# Designing a nanobody against a transcriptional regulator

The target is a transcriptional regulator from the Terrabacteria group.

Target sequence: MRMAQTRTRELGPAARPVAVAEDLDDASAPKASGRVELPRHIRWSGPPLTYDLSDRADRARVYEQVLREGTEDDVRFYVDADQLRELWDELVLPPAVRRAWADWLGRHRREM

Starting nanobody, numbered sequentially: EVQLVESGGGLVQAGGSLRLSCVASGITLENSLLAWYRQPPGNERDWVATIYYSYTAYADSVKGRFTVSRDNAKNTLYLQMNSLEPEDTATYYCWDFRNKIWGQGTLVTVSS

In silico complex, binder last:
């Protein structure tokens, strides 16, 4: 059975490679904070929404969209590595995106 | 292939102003995540300001005095520095997060 279930469905919209910012743990510059709107190349349909990154649910929605649709610079700008680790189990991601970032997280554990 | 060249530094009295430039080649700055950093004598590099599309952010120590901007036609990043203080003395660098390239830096010396 592969007629309706090809790997292209798992790549998500635009069918481009998953953008993994290998240097995401670099804490030299602050990330986006407070109220944000996502650019159209990330949120390309639906009405504009403002998210409050101080709200956990909003942060999860921003992270899901950025990890799915964003470029490496979008990931560097919007996603904080420590917050990603805290939210990880709550995020709903396409399988290819989830695999790529699970691999990154396994390679970039923080010592606590 | 990617090159960043900072200029505009010099000696200025406290309270004065300078505008730094960072000319880029090999990349298009319009869609790049970019930052200014500075390295005071004998210290580590500190983040100063970030620009990404229309978003800008500043370190608390420079907020209200420094303005980061970009001229896409000239592929140039700027840092307008006003109300300079001796504590702003440092070598200033522009940074491209994607290519991980520093320029050679431009020295700013603020005399009291």
């Amino acid at each position: 059975m592969r007629m309706a279930q090809t790997r292209t469905r798992e790549l998500g919209p635009a069918a481009r490679p998953v953008a993994v910012a290998e240097d995401l743990d670099d804490a030299s510059a602050p990330k986006a904070s407070g109220r944000v709107e996502l650019p159209r190349h990330i949120r390309w349909s639906g009405p504009p929404l403002t998210y409050d990154l101080s709200d956990r649910a909003d942060r999860a929605r921003v992270y899901e969209q950025v990890l799915r649709e964003g470029t490496e610079d979008d990931v560097r700008f919007y996603v904080d590595a420590d917050q990603l680790r805290e939210l990880w189990d709550e995020l709903v991601l396409p399988p290819a995106v989830r695999r790529a970032w699970a691999d990154w997280l396994g390679r970039h554990r923080r010592e606590m | 292939e990617v090159q960043l060249v900072e200029s505009g530094g010099g000696l200025v009295q406290a309270g004065g102003s300078l505008r730094l430039s960072c000319v880029a080649s090999g990349i298009t700055l319009e869609n790049s995540l970019l930052a200014w950093y500075r390295q005071p004598p004998g210290n580590e590099r500190d983040w100063v300001a970030t620009i990404y599309y229309s978003y800008t952010a500043y370190a608390d120590s420079v907020k209200g005095r420094f303005t980061v901007s970009r001229d896409n036609a000239k592929n140039t990043l700027y840092l307008q520095m006003n109300s300079l203080e001796p504590e702003d003395t440092a070598t200033y660098y522009c940074w491209d997060f994607r290519n991980k390239i520093w320029g050679q830096g431009t020295l700013v010396t603020v005399s009291s």

All structures and outcomes here are computed predictions that no measurement has verified.

## Trial 1: A57L

The starting nanobody is our first baseline, the design to beat. Its A57, in CDR2, has no lasting contact with the target. Is it true that A57L would leave predicted binding unaffected?

Prediction: No, binding would rise sharply. L57 reaches target F77, and burying more nonpolar surface probably outweighs the loss of binder L33's backbone hydrogen bond to target D73. The swap joins the baseline.

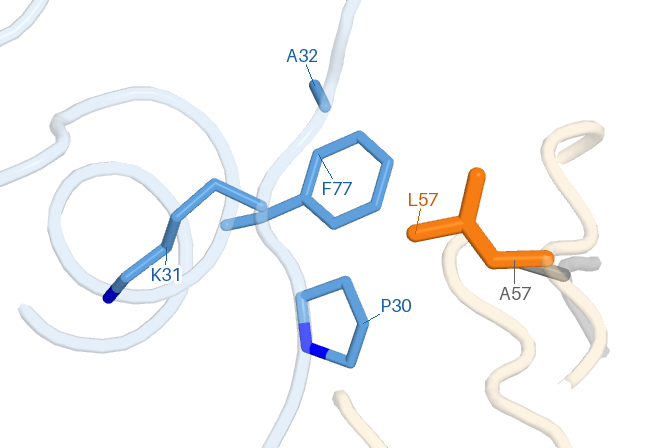
A57L beside target P30, K31, A32 and F77, with the old side chain gray, the new one orange and target residues blue. Dashes in these pictures mark polar contacts in a single prediction; the text counts only contacts that most of the models share.

## Trial 2: L33F+Y53F+F97K+R98F

Binder L33 touches target D73, R76 and F77, while binder Y53, F97 and R98 meet target H41, A29 and D73, respectively. Do these swaps give better predicted affinity than the baseline has?

Prediction: No, far poorer affinity. The model finds no reliable pose, so no single swap can be blamed. The baseline stands.

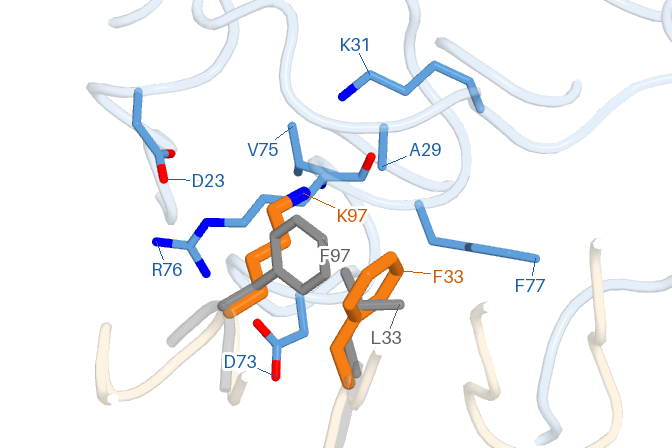
F97K and L33F overlaid on the earlier pose, near target A29, D73, R76 and F77.

## Trial 3: Y52Q+Y55M+F97N+R98Y

Binder Y52 and Y55 lie against target F77 and hydrogen-bond to target D74 and E37, respectively. Binder F97 meets target A29, and R98 meets target D73. Will the modelled grip be weaker after these swaps?

Prediction: Yes, much weaker. No convincing pose emerges. Removing three aromatic rings from their sites may cost too much packing, and the set is discarded.

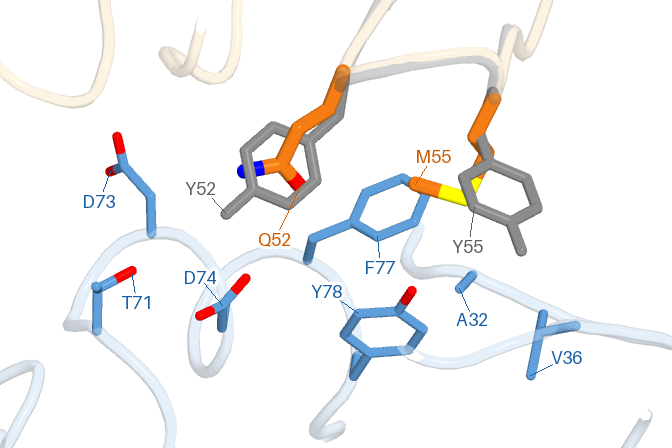
Y52Q and Y55M overlaid on the earlier pose, near target V36, D74 and F77.

## Trial 4: L33H

Binder L33, in CDR1, nestles against target D73, R76 and F77. Would histidine here leave predicted binding unaffected?

Prediction: No, binding would drop. H33 keeps target R76 and F77 but loses D73. A flat, polar ring probably fits less well than leucine, which stays.

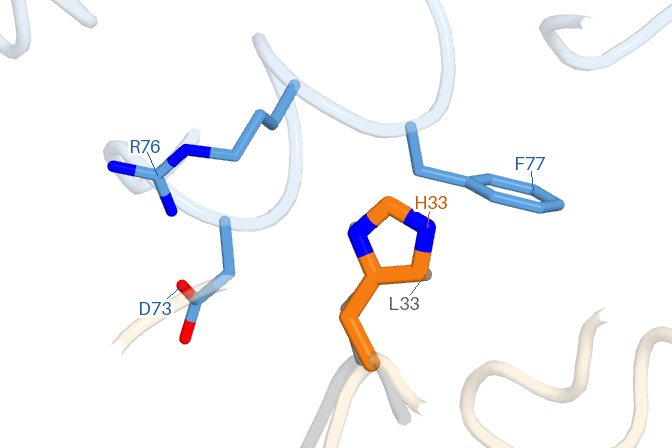
L33H beside target D73, R76 and F77.

## Trial 5: L33H+Y52R+Y55H+R98W

Binder L33, Y52 and Y55 all touch target F77, and R98 rests on target D73. Does replacing all four improve predicted affinity?

Prediction: No, affinity is far poorer. Without a trustworthy pose, contacts cannot explain the loss, though L33H is already unfavorable alone. Nothing carries forward.

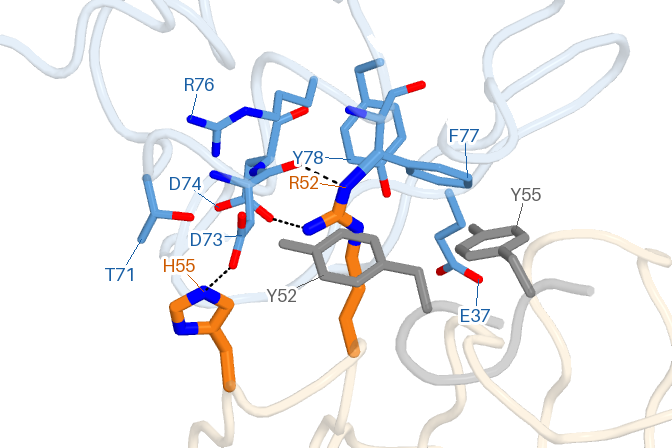
Y52R and Y55H with target E37, D73, D74 and F77.

## Trial 6: S32A+Y52H+Y55A+R98G

Binder S32 grazes target D73, and R98 leans on it. Binder Y52 contacts target D73, D74 and F77, while Y55 contacts target V36, E37 and F77. Will the target be bound less tightly in the model after these swaps?

Prediction: No, more tightly. H52 keeps a hydrogen bond to target D74, A55 still touches target F77, and binder A32 remains peripheral. The backbones of G98 and L33 now hydrogen-bond to target D73, while binder T50 reaches target F77 and Y53 reaches target P39. Smaller side chains may let the loops settle closer, though no one swap can take the credit. All four join the baseline.

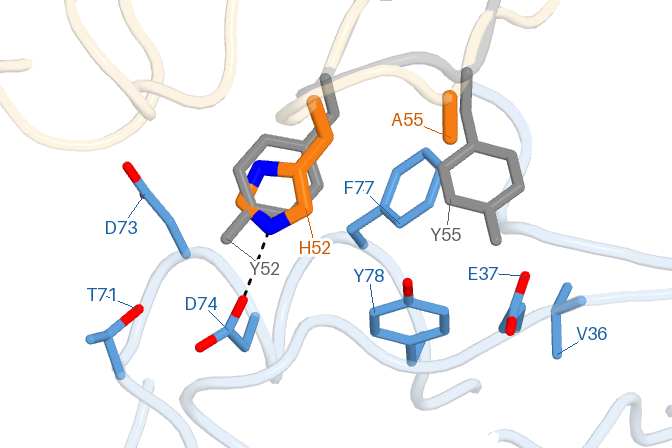
Y52H and Y55A beside target V36, E37, D73, D74 and F77.

## Trial 7: S54G

Binder S54 sits in CDR2 without a stable target contact. Is it true that S54G would leave predicted binding unaffected?

Prediction: Yes, essentially unaffected. Glycine finds no partner either, suggesting that the serine hydroxyl contributes little. The baseline keeps S54.

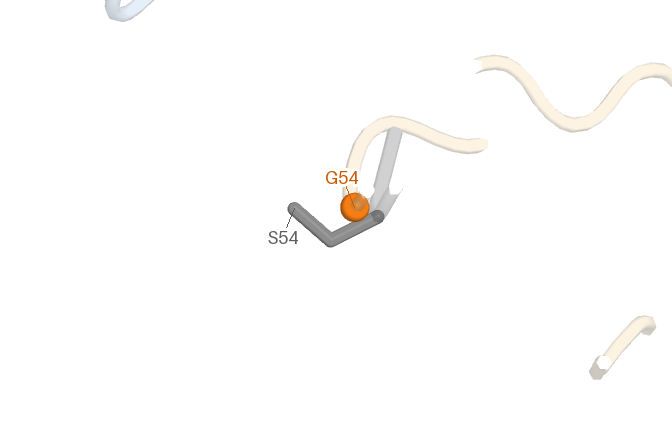
S54G, with no target residue near enough to draw.

## Trial 8: L33R

Binder L33 touches target D73, R76 and F77, with its backbone bonded to D73. Does arginine give better predicted affinity?

Prediction: No, far poorer affinity. R33 forms a salt bridge with target D73 but brings its positive charge close to target R76. Binder positions 33 and 98 also lose their backbone bonds to D73. These costs probably exceed the bridge's value, and leucine stays.

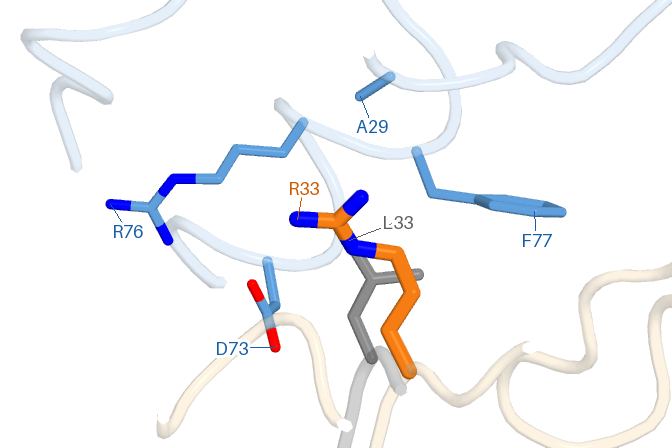
L33R beside target D73, R76 and F77.

## Trial 9: L33I+Y53S+F97M+G98S

Binder L33 and G98 hold target D73 through their backbones, Y53 contacts target P39 and H41, and F97 meets target A29. Will predicted binding loosen after these swaps?

Prediction: Yes, greatly. I33 lacks the backbone bond, S53 loses touch with the target, and M97 shifts to target R76. A hydrogen bond from S98 to target D73 and a new salt bridge from binder K100 to target D26 apparently cannot compensate. The baseline holds.

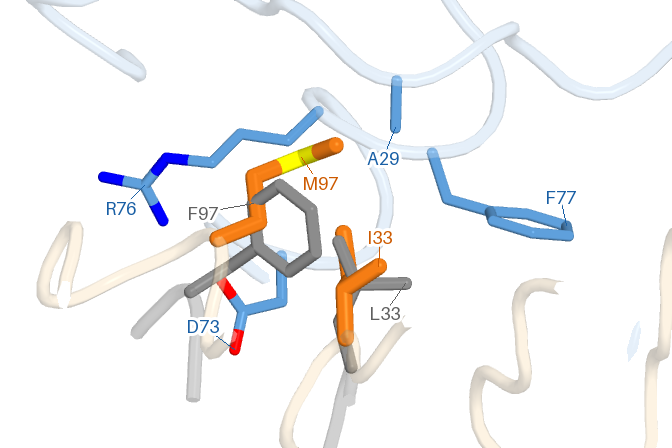
L33I and F97M beside target A29, D73, R76 and F77.

## Trial 10: H52W

Binder H52 lies against target D73, D74 and F77, hydrogen-bonding to D74. Would tryptophan leave modelled binding unaffected?

Prediction: Yes, essentially. W52 preserves those contacts and adds target Y78 without clear benefit. A ring that can hydrogen-bond may be all this site needs. H52 remains.

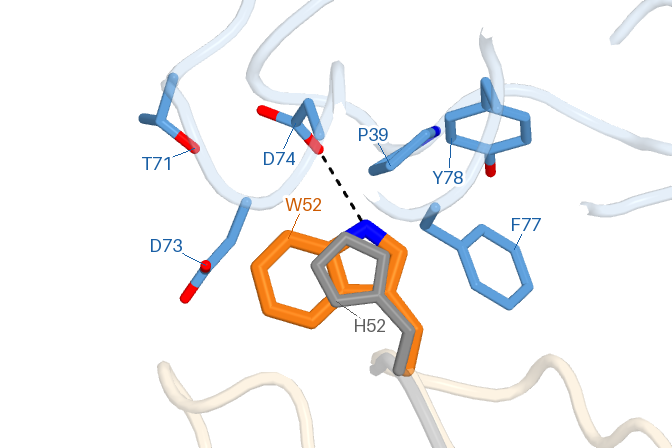
H52W beside target D73, D74, F77 and Y78.

## Trial 11: L33H

In the current baseline, L33 has a backbone bond to target D73 as well as touching D73, R76 and F77. Does histidine improve predicted affinity in this setting?

Prediction: No, affinity is poorer. H33 touches the same residues but lacks the bond, and binder H52 loses contact with target D73. Histidine seems to disturb the local fit, so leucine is retained.

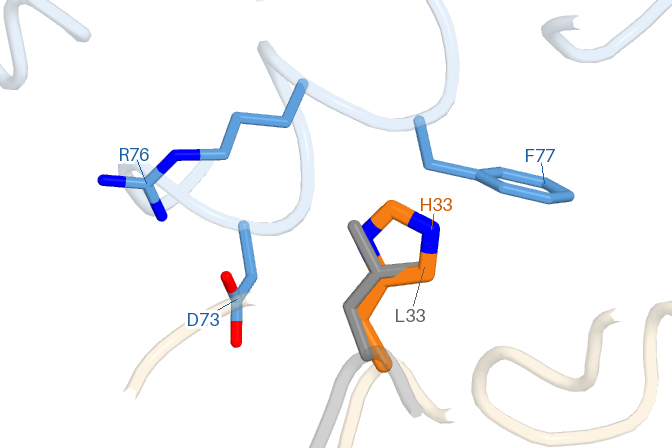
L33H with target D73, R76 and F77.

## Trial 12: T50E

Binder T50, in CDR2, sits against target F77. Will the target be bound less tightly in the model after T50E?

Prediction: Yes, far less tightly. No dependable pose is found, but burying a longer, negatively charged side chain beside phenylalanine is plausibly costly. T50 stays.

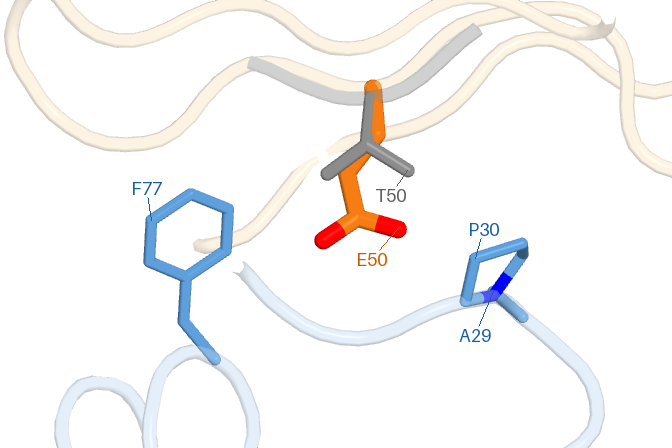
T50E overlaid on the earlier pose, near target A29, P30 and F77.

## Trial 13: L57F

Binder L57 spans target K31, A32 and F77. Is it true that phenylalanine would leave predicted binding unaffected?

Prediction: No, binding would drop steeply. F57 keeps target A32 and F77 but loses K31, and binder Y53 loses its hydrogen bond to target H41. Leucine and phenylalanine are both nonpolar, so shape is the likely problem. L57 remains.

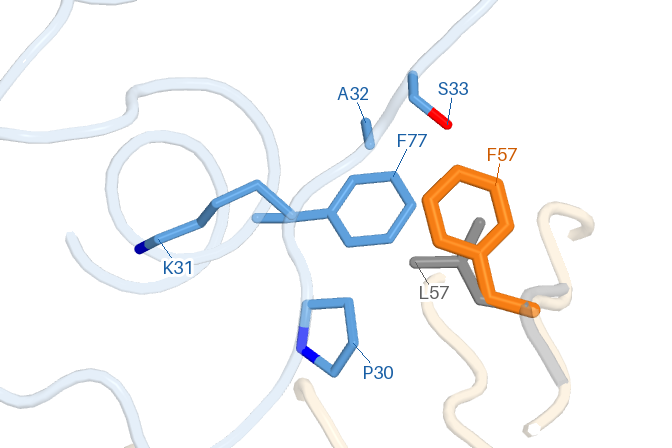
L57F beside target K31, A32 and F77.

## Trial 14: G98Y

Binder G98, in CDR3, bonds to target D73 through its backbone. Does tyrosine give better predicted affinity than the baseline has?

Prediction: No, much poorer affinity. The nanobody docks differently, with Y98 touching target H41 and hydrogen-bonding to target D74. The original arrangement may have no room for the ring, and glycine is kept.

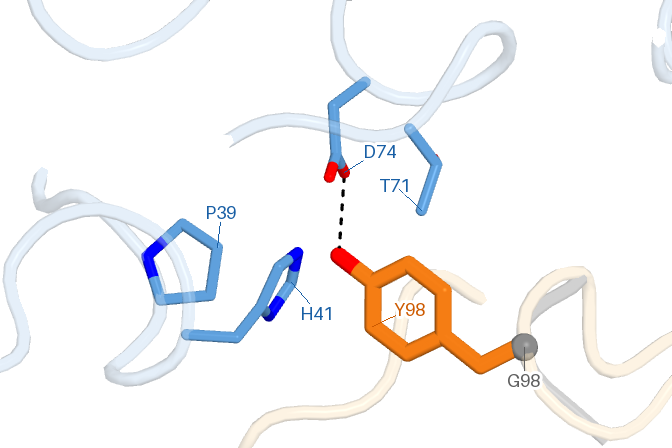
G98Y near target H41 and D74, with the old binder overlaid on the new pose.

## Trial 15: H52Y+A55Q+T56I+G98R

Binder H52 bonds to target D74, A55 touches target F77, G98 bonds to target D73, and T56 has no regular partner. Will predicted binding weaken after these swaps?

Prediction: Yes, it weakens. Y52 adds a bond to target D74's backbone, Q55 bonds to target E37 and Y78, R98 forms a salt bridge with target D73, and I56 stays unengaged. However, binder L33 loses its bond to D73, and Y53 loses both its contact with target P39 and its bond to H41. Larger side chains may gain partners while pushing their neighbors away. None is adopted.

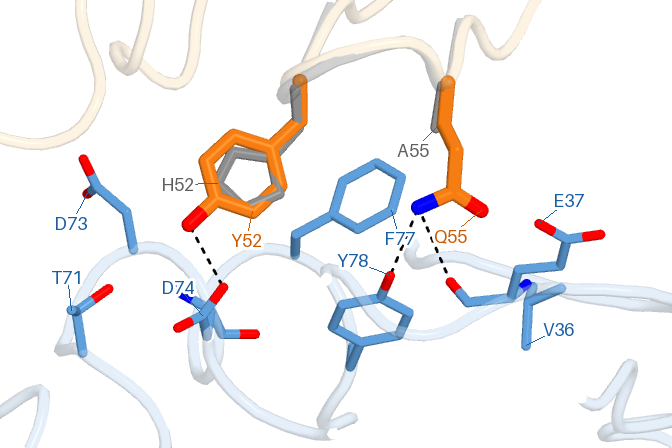
H52Y and A55Q beside target E37, D74, F77 and Y78.

## Trial 16: L33Y+Y53S+L57I+K100R

Binder L33 and L57 both touch target F77, Y53 engages target P39 and H41, and K100 pairs with target D23. Would these swaps leave predicted binding unaffected?

Prediction: No, binding would fall sharply. Y33 bonds to target P30's backbone and R100 adds a salt bridge with target D26. But position 33 loses its bond to target D73, S53 misses target H41, I57 misses target A32, and binder T50 leaves target F77. The disrupted fit probably outweighs the polar gains, and the baseline stands.

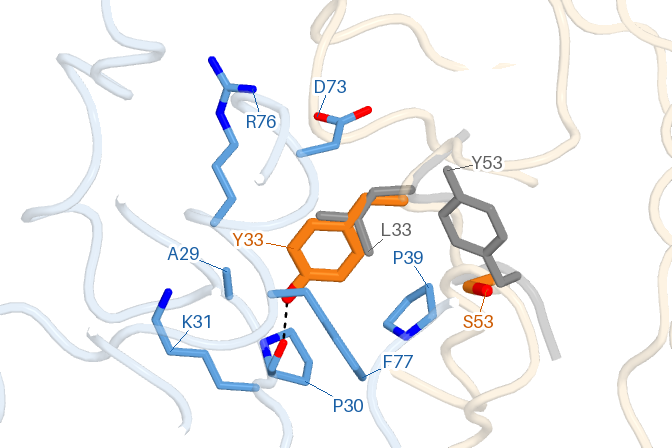
L33Y and Y53S beside target P30, P39, D73 and F77.

## Trial 17: L57A

Binder L57 contacts target K31, A32 and F77. Does restoring the starting alanine improve predicted affinity?

Prediction: No, affinity is far poorer. A57 makes no stable contact, and binder H52 and Y53 lose some of their hold on target D74, P39 and H41. Leucine seems to steady the rest of CDR2, and it stays.

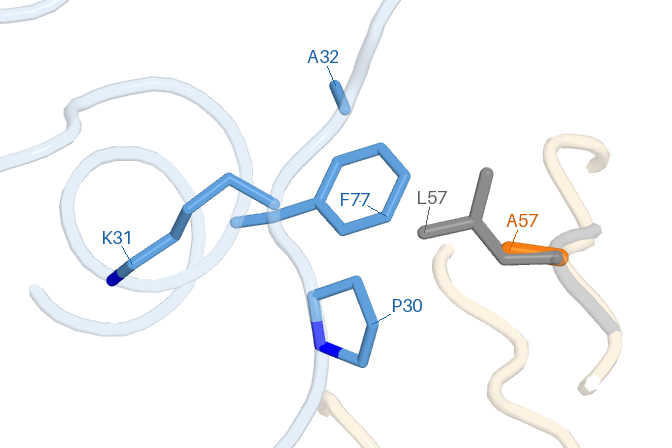
L57A beside target P30, K31, A32 and F77.

## Trial 18: T50L+H52Y+L57F+G98H

Binder T50, H52 and L57 gather around target F77, while G98 bonds to target D73. Will the modelled complex be looser after these swaps?

Prediction: Yes, much looser. Contact with F77 survives, but F57 misses target K31, H98 only brushes target D73 and R76, and binder Y53 loses target P39 and its bond to H41. L57F, damaging alone, may explain much of this. The set is dropped.

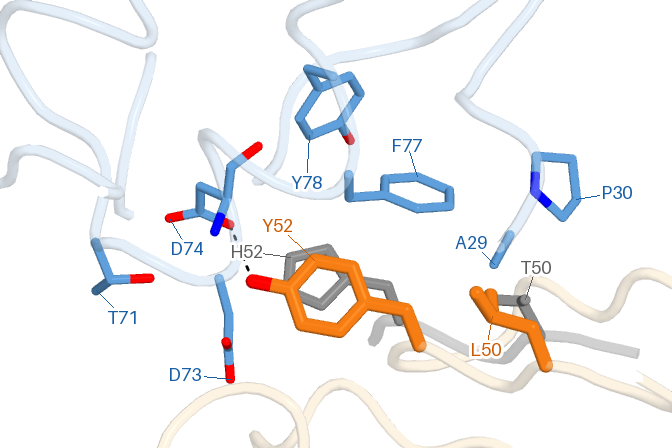
H52Y and T50L beside target D73, D74 and F77.

## Trial 19: L33K+T50V+F97L+G98S

Binder L33 touches target D73, R76 and F77, while binder T50, F97 and G98 meet target F77, A29 and D73, respectively. Is it true that these swaps would leave predicted binding unaffected?

Prediction: No, binding would drop greatly. The pose is too uncertain to show why, though lysine, like arginine at 33, might repel target R76. The baseline is unchanged.

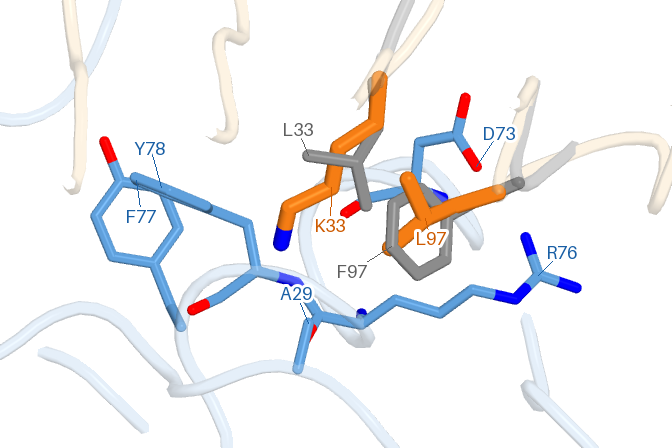
L33K and F97L overlaid on the earlier pose, near target A29, D73, R76 and F77.

## The final design: S32A+Y52H+Y55A+A57L+R98G

The best design combines the swaps of trials 1 and 6 and is predicted to bind far better than the start.

Final sequence: EVQLVESGGGLVQAGGSLRLSCVASGITLENALLAWYRQPPGNERDWVATIHYSATLYADSVKGRFTVSRDNAKNTLYLQMNSLEPEDTATYYCWDFGNKIWGQGTLVTVSS

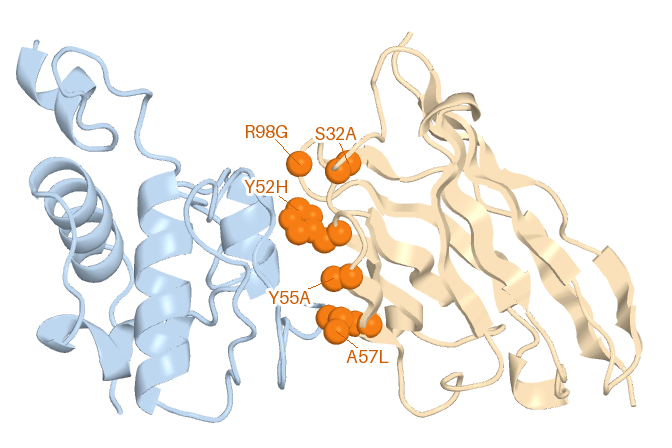
The final complex, with the target pale blue, the binder pale orange and the changed side chains as orange spheres.

## What this target wants

The predictions favor a snug, uncharged cluster around target F77, built from binder L33, T50, H52, A55 and L57. Leucine at 57 has the clearest support, since alanine appears too short and phenylalanine poorly shaped. Leucine is also preferred at 33.

They favor holding target D73 with backbone hydrogen bonds from binder L33 and G98, and target D74 with a hydrogen-bonding ring at 52, either histidine or tryptophan. Binder Y53 against target P39 and H41, W47 and F97 against target A29, and K100 paired with target D23 complete the modelled interface, though none is tested alone.

The predictions argue against arginine or histidine at 33, glutamate at 50 and a bulky ring at 98. An added salt bridge is not expected to pay when it costs the existing backbone bonds and close fit.